# Fitting a nanobody to a Lar family protein

The starting design is a 116-residue nanobody set against a mostly helical surface of its target, a Lar family restriction alleviation protein from Streptomycetaceae.

Target: MTRTPRPGARCPVCGLDQGFDPWGSDGLTPSFAICSCCFIEFGYEDASNAGVMTARAAWIEAGCPWRGSVSERPAAWDPQVQLIDSLKLP

Starting design: QVQLVESGGGLVQPGGRLRLSCAASGFTFEPALVQWYRQSPGTERELVAAIVAIGGLTDYGDSVKGRFTISRDNAKTTVYLEMNSLKPEDTATYYCSAFSSKRFYWGRGTQVTVSS

In silico complex, binder last:
């Protein structure tokens, strides 16, 4: 079964920089960590392109919330900036 | 009950212009996200443009950036795609999609053909 590679440190759904590669250096090995912004689990909601589309659209419909701990939220975090970043994802 | 109807497609020469419309009905709330996709035979659907309800923010696929503009009417029932500087590569069936109540809805598509 062939998967779309997900390289880089950004959440495939909301675009938040994770500070590590959630799908590993090869982009194919899910970490199963949870994104602090949109709260998806890397390897679950983002396991398919359809899943990414649905999760992103649902997060947008909810108002682009920060769903994780406030202590993890960057001080300058802004839902409109995060939305713009999410729309630029491949 | 929910319905999306695309219109405005047609045959146009390279360098020409078209305006597509996506008329939405049956939605209880304004869709959170409306997108235009396109598909040519033998290819996968490609995201062309998106407009979100929050702040009216828009984005575009790289191949159409600067040439296409997505917008929404004041009543929020129709979403438009203004297409300028059309190229033969833009030939495709164009589909409107809307995300509301945790699901996507799709129109039946409208054909755009760019040819001499």
């Amino acid at each position: 079964m062939t998967r779309t590679p997900r390289p880089g440190a950004r959440c495939p759904v909301c675009g938040l920089d994770q500070g590590f590669d959630p799908w590993g250096s090869d982009g194919l090995t899910p970490s199963f960590a949870i994104c602090s912004c949109c709260f998806i689990e890397f390897g679950y909601e983002d396991a398919s392109n359809a899943g990414v589309m649905t999760a992103r659209a649902a997060w947008i419909e909810a108002g682009c919330p920060w769903r994780g701990s406030v202590s993890e939220r960057p001080a300058a975090w802004d839902p409109q900036v995060q939305l713009i970043d999410s729309l630029k994802l491949p | 009950q929910v319905q999306l109807v695309e219109s405005g497609g047609g045959l146009v020469q390279p360098g020409g212009r078209l305006r597509l419309s996506c008329a939405a009905s049956g939605f209880t709330f304004e869709p959170a996200l409306v997108q235009w996709y396109r598909q040519s035979p033998g290819t996968e659907r490609e995201l062309v443009a998106a407009i979100v309800a929050i702040g009216g923010l828009t984005d575009y696929g790289d191949s159409v950036k600067g040439r296409f503009t997505i917008s929404r009417d004041n009543a929020k029932t129709t979403v438009y795609l203004e297409m300028n500087s059309l190229k033969p590569e833009d030939t495709a069936t164009y589909y409107c999609s809307a995300f509301s109540s945790k699901r996507f809805y799709w129109g039946r598509g409208t054909q755009v053909t760019v040819s001499s």

Numbering is sequential along each chain, without an antibody scheme. The binder's CDR1 (Ala32, Leu33) and CDR3 (Phe99, Phe104) rest on the target helix spanning Met53 to Glu61, while the backbones of binder Ser101 and Lys102 hydrogen-bond to that glutamate. CDR2 (Val52, Ile54, Leu57, Asp59) covers target Gly63 and a hydrophobic patch of Leu83, Ile84 and Leu87.

All structures and binding effects here are computed, not measured. Each variant is built from the template, the best design so far.

## A32K+S100R

Q: Does A32K+S100R make the nanobody bind better?

A: No, predicted binding is far worse. Binder Ala32 lies against target Glu61 and Ser100 grazes it, but the variant has no reliable pose. Positive charges beside a glutamate look attractive, yet these long side chains may lack room.

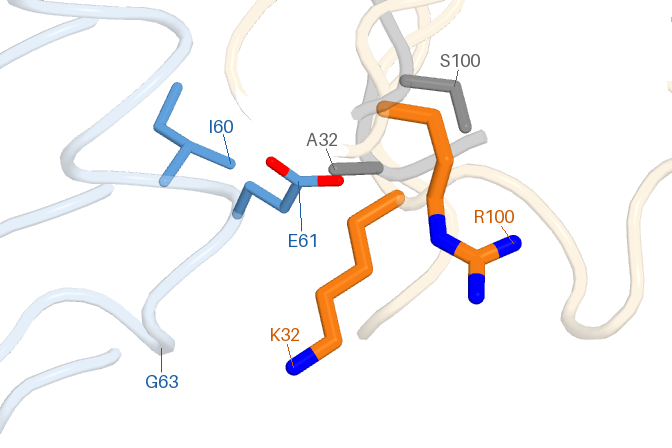
A32K+S100R near target Ile60, Glu61 and Gly63, with old side chains gray, new ones orange and target residues blue. Dashes in these pictures mark polar contacts in a single prediction; the discussion ignores those that don't recur across predictions.

## L57N+S101E

Q: Might L57N+S101E be expected to bind more poorly?

A: Yes, far poorer binding is expected, with no dependable placement. Polar Asn replaces the leucine covering target Leu83 and Ile84, while binder Glu101 could repel target Glu61. Either mutation might be responsible.

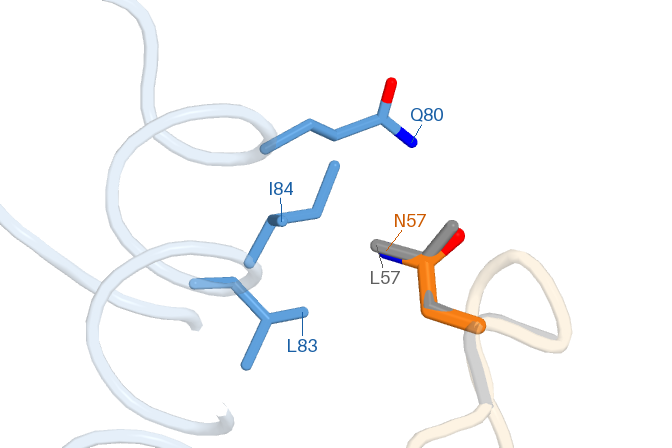
L57N laid onto the earlier pose, with target Gln80, Leu83 and Ile84.

## A32T+K102D

Q: Where does A32T+K102D land relative to the template?

A: Far below it in the prediction, and its position is uncertain. Both original residues meet target Glu61. Branched Thr may crowd that spot, and Asp may bring an unwelcome negative charge.

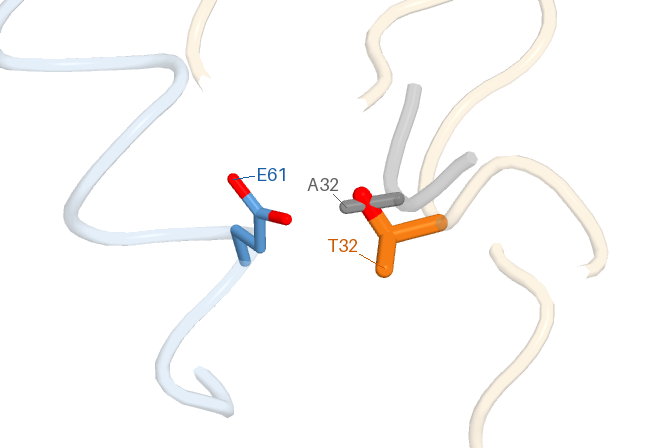
A32T beside target Glu61.

## D59V+S100Q

Q: How would D59V+S100Q change engagement with the target?

A: Modelled engagement is about unchanged, so the template stays. Binder Val59 rests on target Leu87 as Asp did, and Gln100 only brushes target Glu61, as Ser did. Although binder Val52 loses its contact with Leu87, both mutated sites seem tolerant.

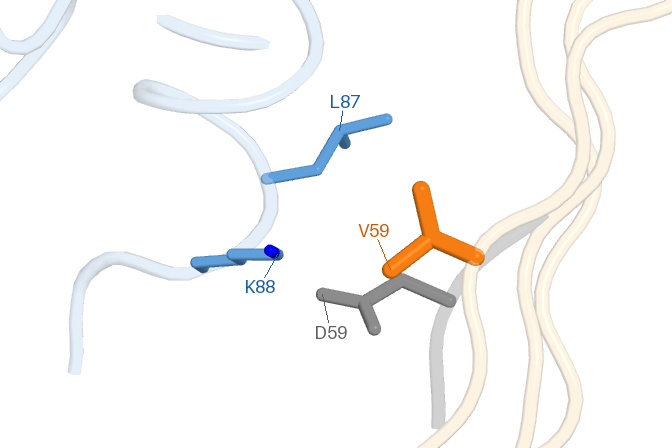
D59V beside target Leu87 and Lys88.

## I54L+L57A

Q: Does I54L+L57A lose affinity for the target?

A: Yes, predicted affinity falls, and no trustworthy pose emerges. Alanine is probably too short to cover target Leu83 and Ile84 as binder Leu57 does, though reshaping residue 54 against target Gly63 may also cost something.

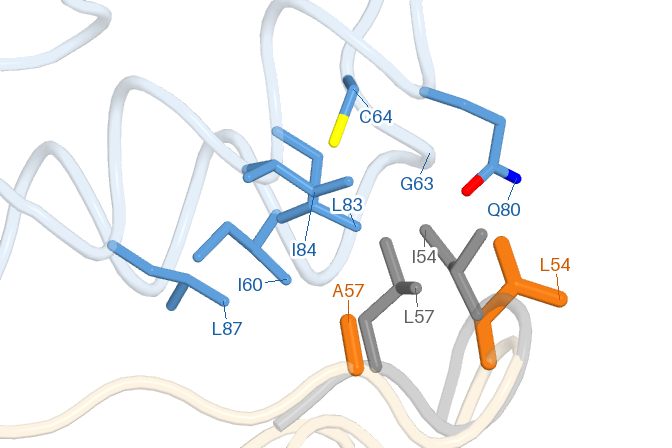
I54L+L57A with target Ile60, Gly63, Leu83, Ile84 and Leu87.

## V52I

Q: Does V52I improve binding?

A: No, computed binding is far worse, and the binder cannot be placed with confidence. Binder Val52 sits against target Leu83 and Leu87. Isoleucine is also hydrophobic and just one carbon larger, which suggests a tight limit on space.

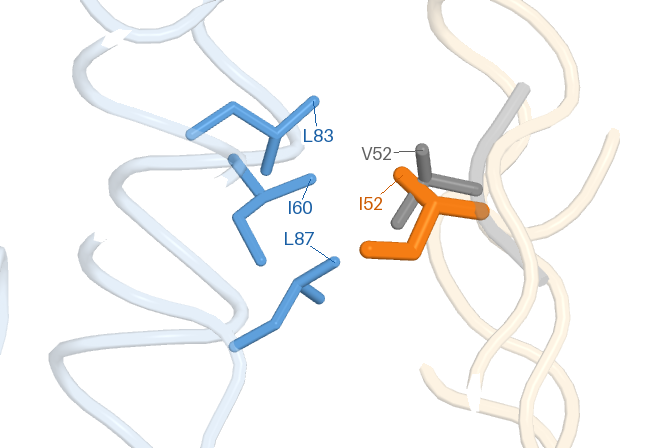
V52I among target Ile60, Leu83 and Leu87.

## G55Y+F104W

Q: Might G55Y+F104W bind more poorly?

A: No; it is predicted to bind better and becomes the template. Binder Gly55 hardly reaches target Gln80, whereas Tyr55 lies against Gln80 and Leu83. Binder Trp104 keeps target Met53 and Ala57, adding packing and a hydrogen bond to Thr54.

Nearby, target Glu61 gains binder Pro31 but loses Ala32, Phe99 and the Lys102 backbone bond, and Phe99 now reaches target Thr54. This variant alone cannot tell us which mutation helps.

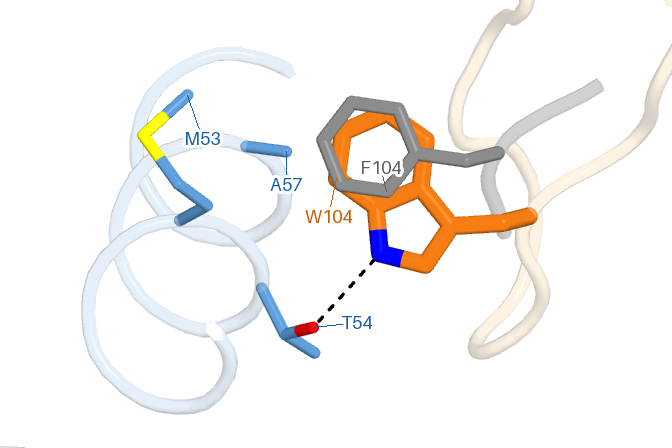
F104W against target Met53, Thr54 and Ala57.

## L33P+L57H

Q: Where does L33P+L57H stand against the template?

A: Far below it in predicted binding, without a settled pose. Proline may distort the backbone where binder Leu33 meets target Ala57, and the more polar histidine may suit target Leu83 and Ile84 less well than leucine.

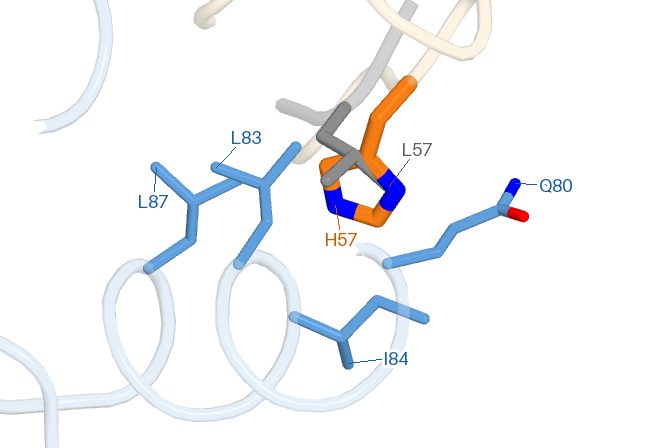
L57H with target Gln80, Leu83, Ile84 and Leu87.

## W104F

Q: How would W104F change the binder's engagement?

A: It strengthens predicted engagement and is carried forward. Binder Phe104 touches target Met53, Thr54 and Ala57 without tryptophan's hydrogen bond. Binder Ala32 and Phe99 regain target Glu61, while the contacts of Pro31 with Glu61, Val52 with target Ile60 and Phe99 with Thr54 disappear. The smaller ring may seat the loops better.

The template now differs from the start only by G55Y, so the tyrosine earns credit for the gain so far.

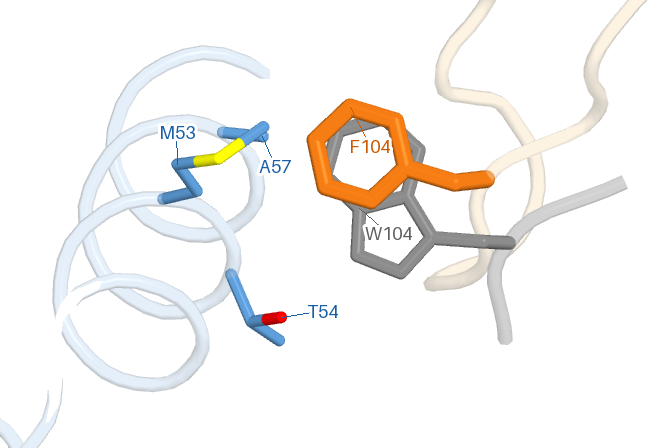
W104F against target Met53, Thr54 and Ala57.

## S100V+S101Q

Q: Does S100V+S101Q lose affinity?

A: No, computed affinity is about the same, and the template is unchanged. Binder residue 100 still skims target Glu61, and residue 101 still bonds to it through the backbone, which different side chains can preserve.

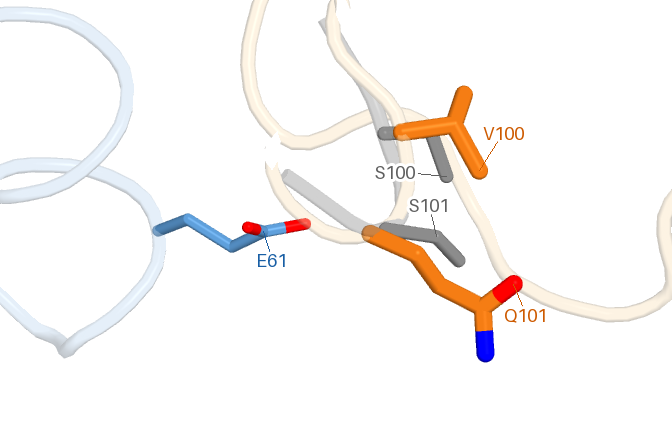
S100V+S101Q beside target Glu61.

## V52A+K102G

Q: Does V52A+K102G make the nanobody bind better?

A: Yes, predicted binding goes up, and both mutations enter the template. Binder Ala52 only grazes target Ile60 and Leu83, where valine pressed on Leu83 and Leu87. Gly102 keeps the backbone bond to target Glu61. These contacts do not explain the gain; reduced crowding or a more accommodating backbone might.

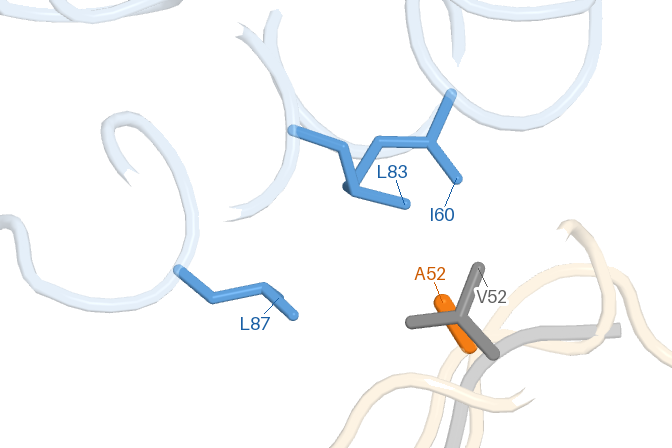
V52A among target Ile60, Leu83 and Leu87.

## F99I+G102D

Q: Might F99I+G102D be expected to bind more poorly?

A: Yes, poorer binding is expected. Binder Ile99 keeps target Ala57 and Glu61 but trades Ala58 for Ile60. Binder Asp102 touches Ala58 and retains the backbone bond, yet puts its negative charge near that of Glu61.

Elsewhere, binder Leu33 shifts from target Ala57 to Leu87, Phe104 gains target Arg56, and Tyr55 and Asp59 lose target Leu83 and Leu87, respectively. Repulsion and altered packing are both plausible causes.

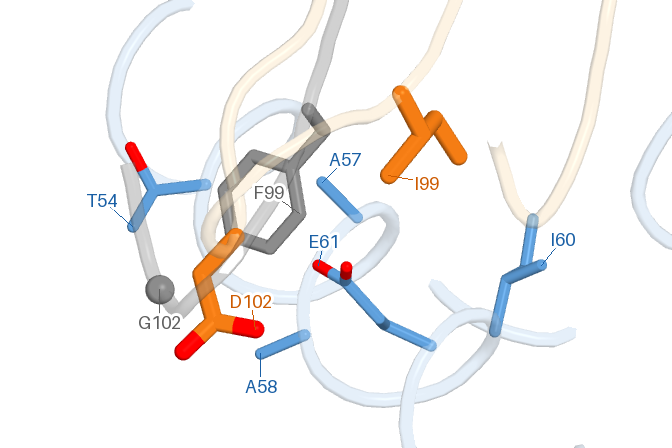
F99I+G102D with target Thr54, Ala57, Ala58, Ile60 and Glu61.

## A32F

Q: Where does A32F land relative to the template?

A: Far below it, by prediction, with no reliable docking. Binder Ala32 fits against target Glu61, apparently leaving little room for a ring. This single mutation supports crowding as a reading of the Lys32 and Thr32 variants too.

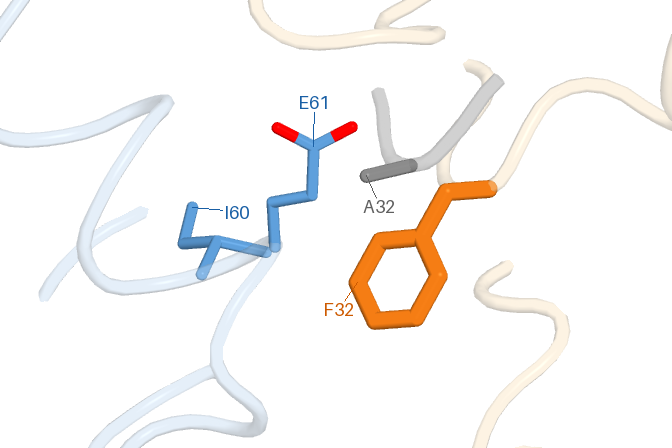
A32F beside target Ile60 and Glu61.

## Y55G+S101Q

Q: How would Y55G+S101Q affect engagement?

A: It greatly weakens modelled engagement. The binder adopts another pose, in which residue 55 leaves target Gln80 and Leu83, residue 101 leaves target Glu61, and neither finds a lasting partner. Since Gln101 was tolerated earlier, suspicion falls on losing the tyrosine.

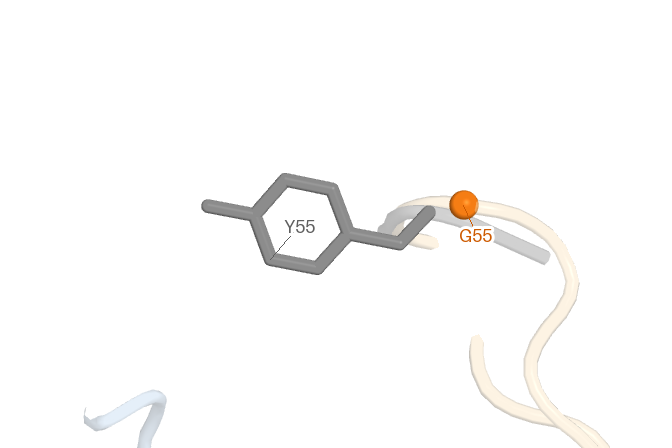
Y55G, with the old binder laid onto the new pose and no target residue close enough to draw.

## Y55G

Q: Does Y55G alone lose affinity?

A: Yes, predicted affinity drops sharply. The pose again changes, and glycine holds no consistent contact in place of those with target Gln80 and Leu83, so removing the ring is enough. The starting design also had Gly55, which suggests that the template with Ala52 and Gly102 leans more heavily on this anchor.

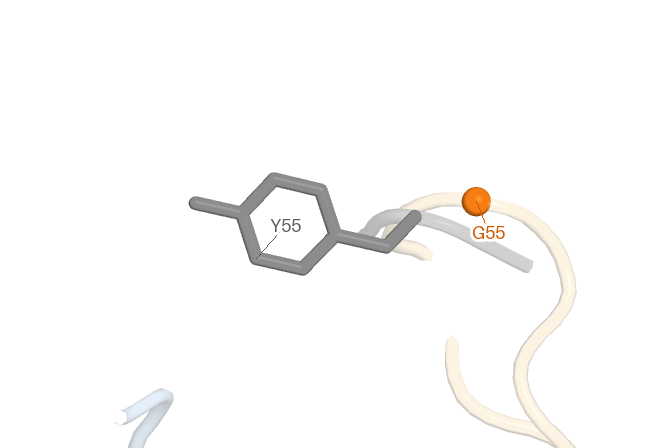
Y55G alone, with the old binder overlaid on the new pose and no target residue within drawing range.

## A52N+G102K

Q: Does A52N+G102K improve binding?

A: No, predicted binding is far worse, and the pose is unresolved. Binder Lys102 bonded to target Glu61 in earlier templates, as Gly102 does now. The likelier cause, though not isolated, is therefore Asn52, larger and more polar than alanine beside target Ile60 and Leu83.

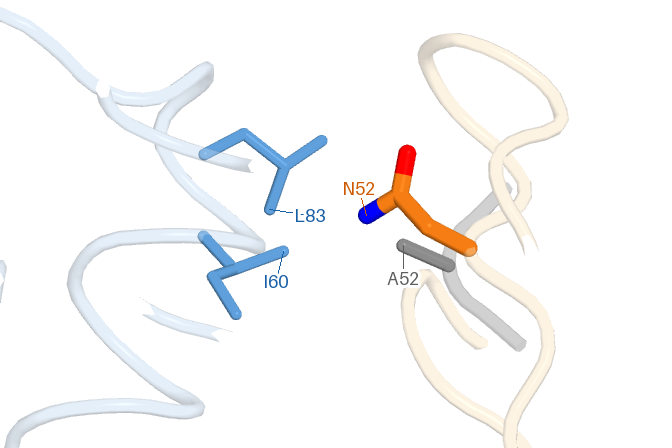
A52N beside target Ile60 and Leu83.

## L57I+S101Q

Q: Might L57I+S101Q bind more poorly?

A: No; it is expected to bind better, and both mutations are kept. Binder Ile57 retains target Leu83 and Ile84 and adds Gln80 and Leu87, although binder Tyr55 loses Leu83. Gln101 preserves the backbone bond to target Glu61. Isoleucine's branching may fit the patch better, but a contribution from glutamine cannot be excluded.

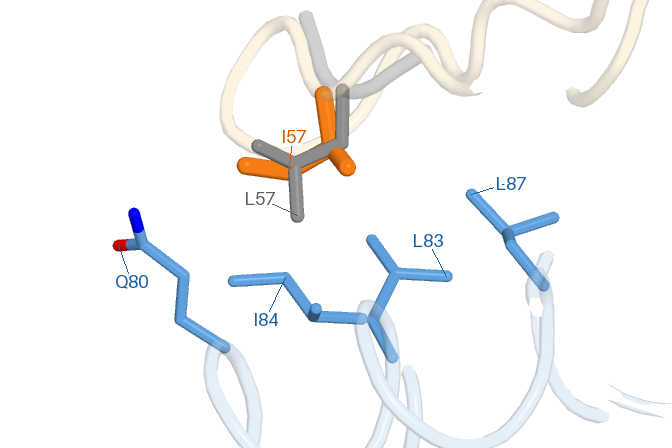
L57I against target Gln80, Leu83, Ile84 and Leu87.

## What the target wants

The best design overall is V52A+G55Y+L57I+S101Q+K102G, predicted to bind far better than the start, with a confidently modelled interface.

Final design: QVQLVESGGGLVQPGGRLRLSCAASGFTFEPALVQWYRQSPGTERELVAAIAAIYGITDYGDSVKGRFTISRDNAKTTVYLEMNSLKPEDTATYYCSAFSQGRFYWGRGTQVTVSS

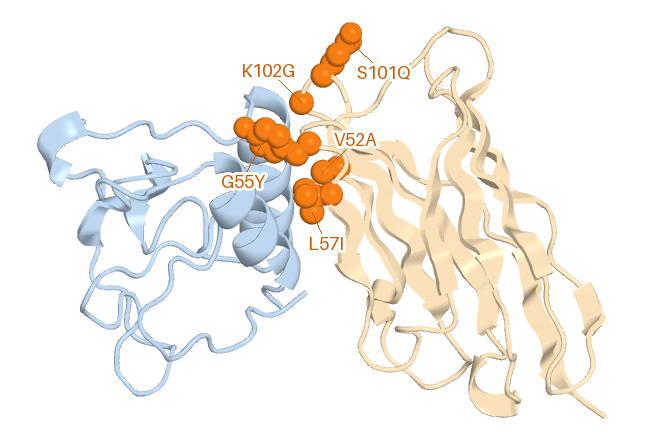
The final complex, with the target pale blue, the binder pale orange and side chains that differ from the start as orange spheres.

On the target helix from Pro79 to Lys88, the predictions favor an aromatic and an aliphatic side chain: binder Tyr55 against target Pro79 and Gln80, and binder Ile57 across Gln80, Leu83, Ile84 and Leu87. Variants with a short or polar residue at 57 fare worse, though each carries a second mutation.

Along the other helix, they favor keeping binder Leu33, Phe99 and Phe104 around target Ala57, with Phe preferred to Trp at 104 despite the lost hydrogen bond. Target Glu61 is held by the backbone of binder residues 101 and 102, where acidic side chains seem best avoided. Binder positions 59 and 100 appear more forgiving.

Finally, the predictions favor small side chains at binder positions 32 and 52, with alanine at both in the best design. Bulk appears to help at 55, where there is surface to reach, and to hurt where the fit is already close.